Mutating a minibinder against an Aha1-like domain from Aeromicrobium

The target was the Activator of Hsp90 ATPase homologue 1/2-like C-terminal domain-containing protein from Aeromicrobium.

Target sequence: MDVQLVIDIHRHLDASRDRVYRAFVDEHELTEWFGPFAAFVVPGTLSIDVRPGGHRTLTMATYSGSMSWTVDTTYTEVVENERLVGQEQVTGIPAFEGAPPFTVSLGFFDEKGGTRVELRAGPCPREAEATSRDFWMQSFSKLDSLLARHDRT

Starting minibinder: MKKLSEEELEKYIDFIEKMKKNKDISEYLGDDEDDPNSIDYWIGVIKDSGNLELLEAFLEFLGKLVSNKPDDEEEEELYDKFLEKVKEILKK

Nothing was measured in a lab: every structure and outcome here was computed.

The first mutant combined Tyr12Leu, Leu59Asn and Ser67Lys, and was predicted to lose much of the starting design's affinity. No reliable pose emerged, leaving only the old contacts as clues. On the binder's first helix, Tyr12 had rested against the target's Tyr63. On the third, Leu59 had nestled among the target's Phe37, Ala38 and Tyr63, while Ser67 hydrogen-bonded to its Asp134 and Gln138. Polar asparagine probably suited that greasy patch poorly, though any of the mutations could have contributed. The start remained the working design.

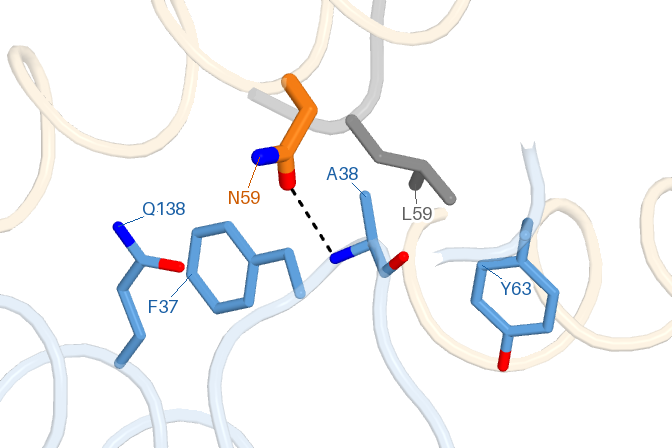
Leu59Asn near the target's Phe37, Ala38, Tyr63 and Gln138, with the old side chain gray, the new one orange and target residues blue. Only one of the repeated predictions is pictured each time, with dashes for its possible hydrogen bonds; some don't hold up in repeat predictions, and the text doesn't count them.

With Glu53Asn, Leu62Val and Gly63Asn, the modelled hold on the target was far looser, and the mutant was dropped. Again, the pose was too uncertain to read. All three positions lay on the third helix, where Glu53 had only grazed the target's Ser64, Leu62 had leaned on its Phe37, and Gly63 had made a backbone hydrogen bond to its Gln138. Valine shortens a leucine's reach, and adding a side chain to glycine may have crowded a close approach.

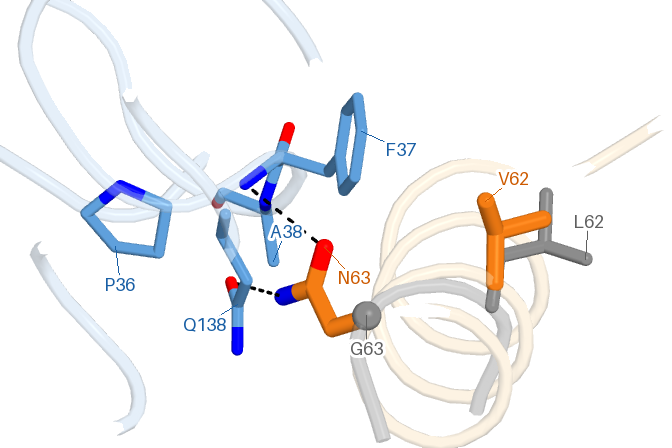
Gly63Asn and Leu62Val beside the target's Pro36, Phe37, Ala38 and Gln138.

Lys18Arg, Asp24Ser and Glu60Gln yielded a binder expected to grip less firmly than the working design, so they were left behind. Arg18, on the first helix, kept a positive charge near the target's Arg149, and Gln60, on the third, settled against its Ala38. The clearest loss was in a binder loop, where Asp24 had formed a salt bridge with the target's Arg11 and a hydrogen bond with its Ser141. Short, uncharged serine kept neither, and the neighboring Lys23 lost its bridge to the target's Asp14. Weakening this polar anchor plausibly explained the decline.

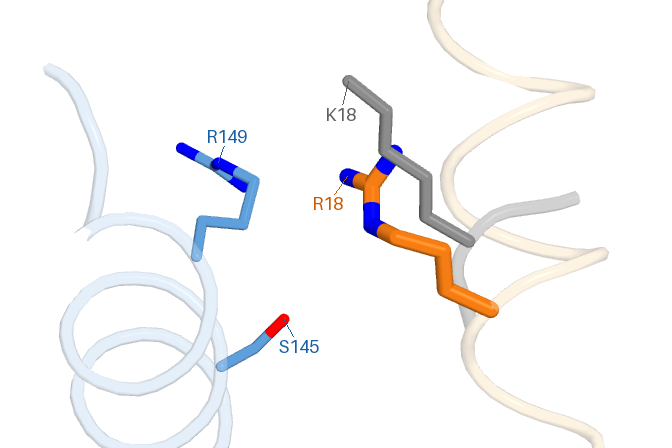
Lys18Arg next to the target's Ser145 and Arg149.

The Phe15Glu, Leu59Val and Val66Asn mutant was predicted to lose affinity and was not kept. Phe15, on the first helix, had lain against the target's Lys142, a contact glutamate gave up despite its complementary charge. On the third helix, Val59 retained leucine's partners, and Asn66 added hydrogen bonds to the target's Ser141 and Gln138 backbone. Those bonds did not rescue the combination, perhaps because they could not repay the loss of nonpolar surface.

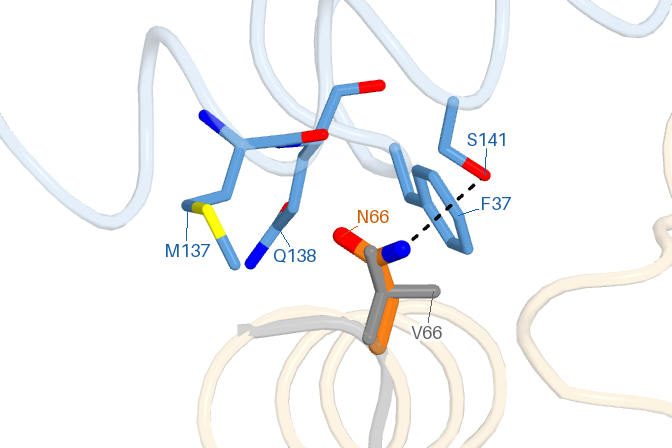
Val66Asn among the target's Phe37, Met137, Gln138 and Ser141.

After Asp48Glu, Leu55Ala and Lys92Gln, the computed hold was neither firmer nor looser, and the working design stood. Positions 48, on the second helix, and 92, at the tail, had no lasting contact with the target before or after. Trimming Leu55 on the third helix removed its contact with the target's Tyr63, and the adjacent Glu56 let go of the target's Thr62. Both contacts seemed dispensable in this setting.

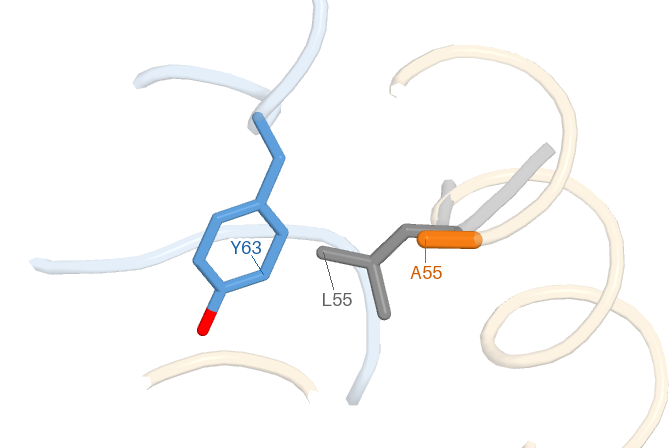
Leu55Ala beside the target's Tyr63.

Glu33Pro gave a binder expected to grip about as firmly as the working design, and it was not adopted. Neither residue engaged the target from this loop position. Proline restricts the backbone, but the loop apparently tolerated it.

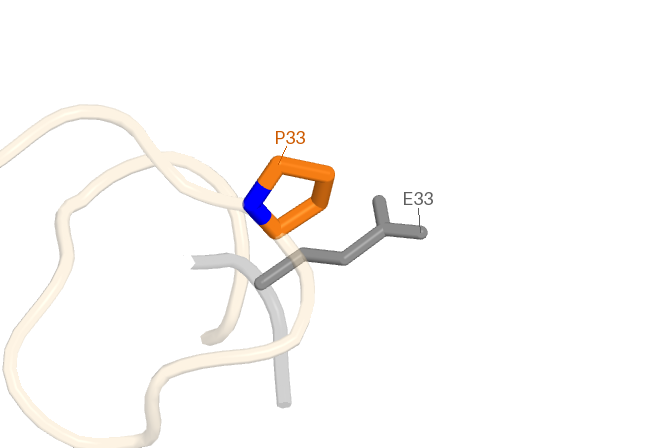
Glu33Pro, with no target residue close enough to draw.

The Tyr12Phe mutant was predicted to gain affinity and became the working design. Removing the hydroxyl from this first-helix ring ended its steady contact with the target's Tyr63. Elsewhere, the binder's Phe15 picked up the target's Phe37, while its Ile25 lost that ring and its Val66 lost the target's Gln138. A subtle repacking may have helped, but the contacts did not clearly explain the gain.

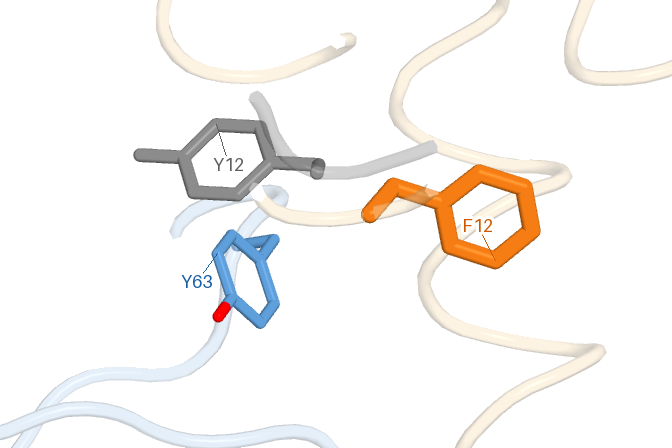
Tyr12Phe near the target's Tyr63.

Judged against the new working design, Glu56Ile, Leu62Ile and Ser67Asp made the modelled hold far looser, and were discarded. All sat on the third helix. Glu56 had hydrogen-bonded to the target's Thr62, Ser64 and Ser66, and to the backbone of its Tyr63 and Ser64. Isoleucine could lie against that loop but offered it no polar atoms. Ile62 still met the target's Phe37. Asp67, however, put a negative charge beside the target's Asp134, whose salt bridge with the binder's Lys64 disappeared. Lost hydrogen bonds and new repulsion were both likely costs.

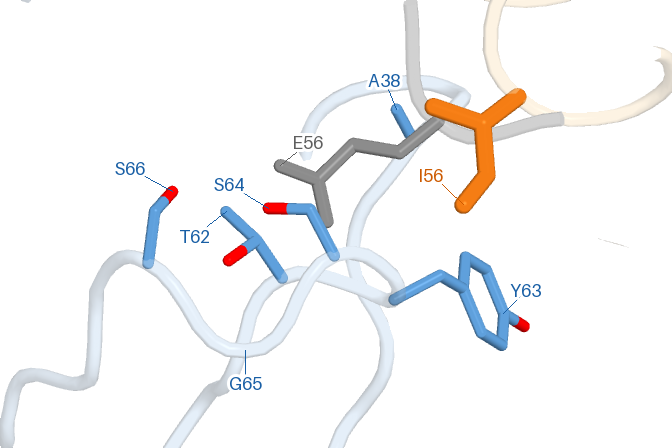
Glu56Ile facing the target's Ala38 and its stretch from Thr62 to Ser66.

Asp24Leu, Leu52Lys and Glu56Asn produced a binder predicted to grip much less firmly, and the working design was unchanged. Leu24 abandoned the target's Arg11 and Ser141, and the binder's Lys23 again lost the target's Asp14. Position 52, on the third helix, only skimmed the target either way. Asn56 kept hydrogen bonds to the target's Ser64 and nearby backbone but missed its Thr62 and Ser66. That hinted that glutamate's length and charge mattered, although the loss of Asp24 clouded the comparison.

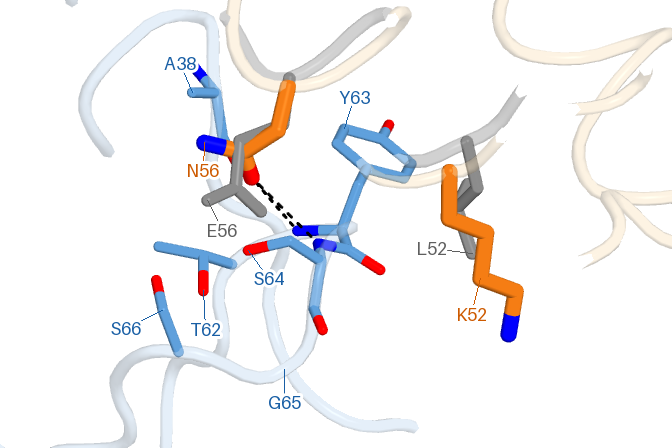
Glu56Asn and Leu52Lys near the target's Ala38 and its stretch from Thr62 to Ser66.

The Phe15Asn, Glu60Lys and Lys69Arg mutant was expected to lose a great deal of affinity and was set aside. Asn15 lost the ring's contacts with the target's Phe37 and Lys142, and the binder's Met19 also came away from Phe37. Lys60 remained marginal. New salt bridges joined Arg69, just past the third helix, to the target's Asp134, and the binder's Asp31 to the target's Arg152. As with Phe15Glu, added polar contacts seemed unable to make up for the missing ring.

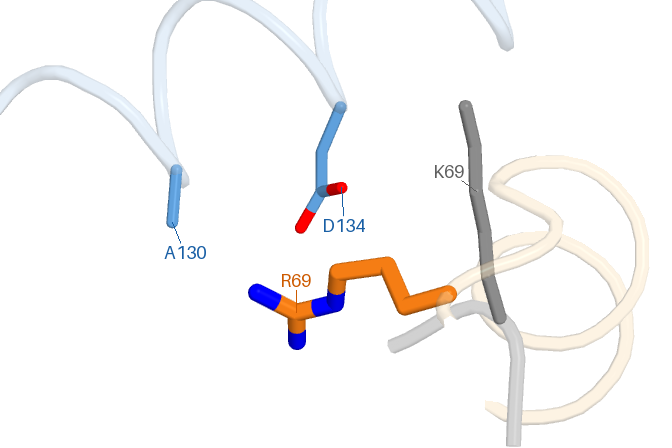
Lys69Arg near the target's Ala130 and Asp134, with the old binder laid onto the new pose.

With Lys11Arg, Leu52Ala and Lys69Glu, the computed hold was firmer, and all three joined Tyr12Phe in the working design. On the first helix, the binder's new Arg11 lay against the target's Tyr63, which lysine had not steadily reached. Arginine's flat, charged tip often suits an aromatic ring. The binder's Glu8 joined it there, and its Lys2 met the target's Ser64 and hydrogen-bonded to the Tyr63 backbone. Ala52 stayed peripheral, while Glu69 settled onto the target's Met137, which lysine had only brushed. The broader interface probably helped, but no single mutation could be credited.

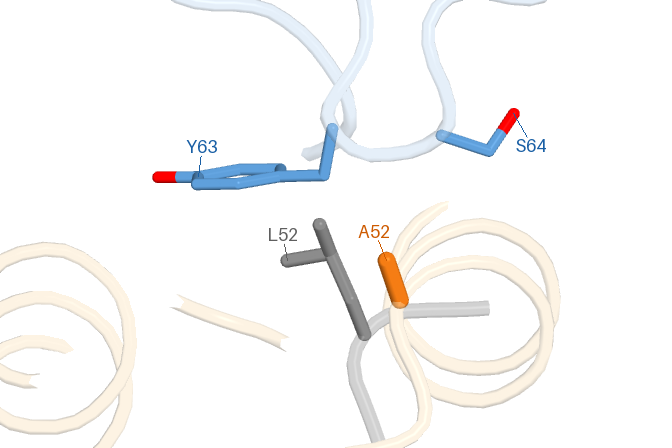
Leu52Ala beside the target's Tyr63 and Ser64.

Lys18Met, Ile43Lys and Leu55Ala yielded a binder modelled to grip far less firmly, and none was carried forward. The pose shifted. Met18 left the target's Arg149, Ala55 left its Tyr63, and the recently gained contacts of the binder's Lys2 and Glu8 vanished. Position 43, on the second helix, never held the target, but a charge replacing isoleucine could have disturbed the binder's own core. Leu55Ala had been tolerated earlier, although in a different background.

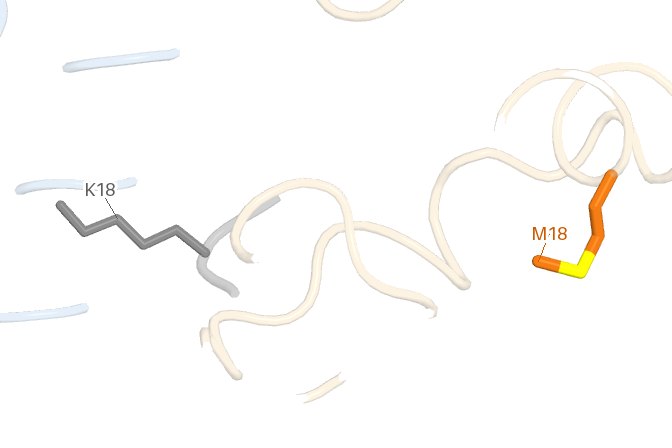
Lys18Met with the old binder laid onto the new pose and no target residue close enough to draw.

The Met19Phe mutant was predicted to lose affinity and was passed over. Both side chains met the target's Phe37 from the first helix, and the binder's Lys18 even gained a salt bridge with the target's Glu32. The contacts offered no explanation for the decline, though flexible methionine may have fitted better than a rigid ring.

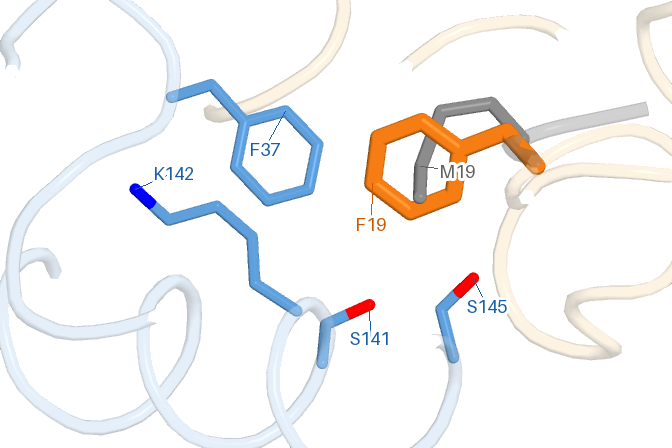
Met19Phe among the target's Phe37, Ser141, Lys142 and Ser145.

With Lys18Met alone, the expected hold was essentially unchanged, and the working design kept its lysine. Methionine rested on the target's Ser145 instead of its Arg149, removing a pairing of like charges to no clear benefit. This suggested that the earlier large loss had involved Ile43Lys, Leu55Ala or the combination.

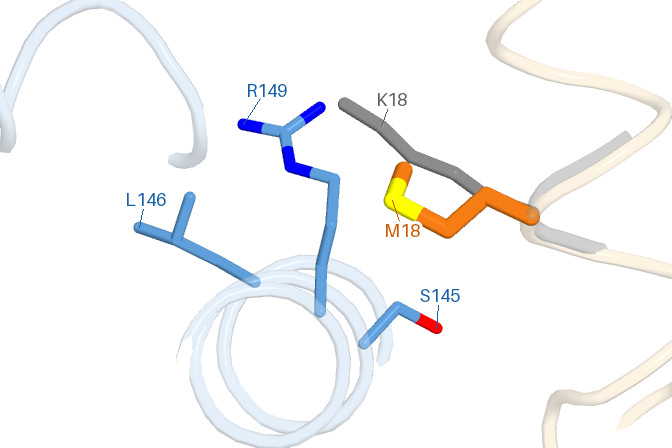
Lys18Met near the target's Ser145, Leu146 and Arg149.

Glu33Pro, tried on the updated working design, again gave a binder predicted to grip about as firmly, and was not retained. The loop position stayed clear of the target. The binder's Lys18 stopped leaning on the target's Arg149, with no evident cost.

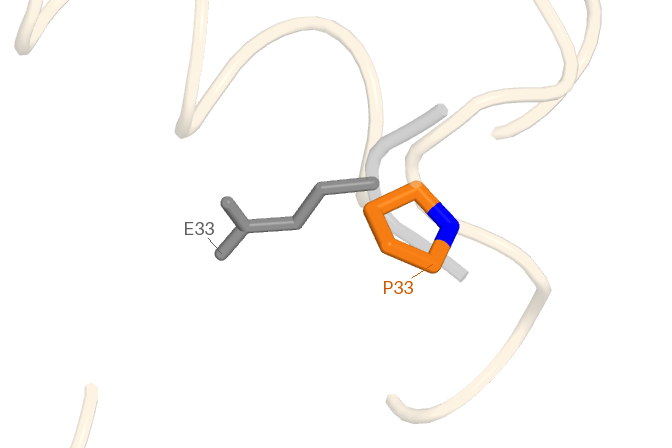
Glu33Pro, with no target residue within drawing range.

The best design overall carried Lys11Arg, Tyr12Phe, Leu52Ala and Lys69Glu. Its predicted binding was far stronger than the start's, with a confidently modelled interface.

Final sequence: MKKLSEEELERFIDFIEKMKKNKDISEYLGDDEDDPNSIDYWIGVIKDSGNAELLEAFLEFLGKLVSNEPDDEEEEELYDKFLEKVKEILKK

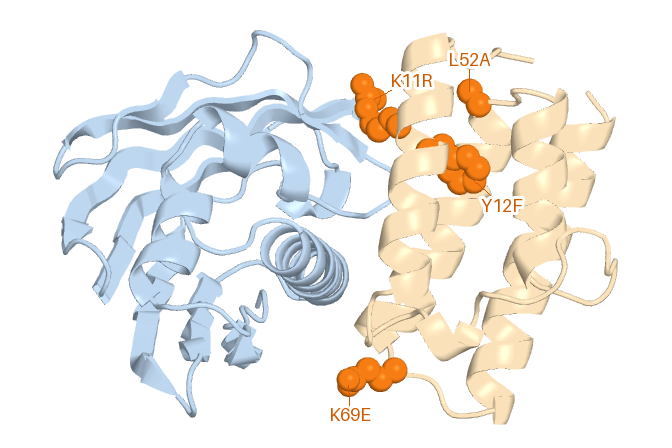
The final complex, with the target pale blue, the binder pale orange and side chains that differ from the start as orange spheres.

The predictions favored a binder that covered the target's Phe37 with nonpolar side chains: Phe15, Met19, Leu59, Leu62 and Val66. Around the target's Tyr63, they favored the binder's Lys2, Glu8 and Arg11 working together, with phenylalanine over tyrosine at position 12.

Polar anchors flanked that patch. The favored binder offered a long, acidic Glu56 to the target's stretch from Thr62 to Ser66. Its Asp24 paired with the target's Arg11, its Lys23 with the target's Asp14 and Asp144, and its Asn22 with the target's Ser141 and Ser145. Facing the target's Asp134 and Gln138, it kept a tiny Gly63, a positive Lys64 and a small, hydrogen-bonding Ser67. Binder positions 18 and 33 had room for change.

The predictions argued against a ring at binder position 19. Less certainly, since these mutations came in groups, they disfavored polar replacements for Phe15 or Leu59, removing the acid at 24 or 56, a side chain at 63, and a charge at 43 or 67. New salt bridges and hydrogen bonds did not rescue mutants that gave up nonpolar contacts in the main patch.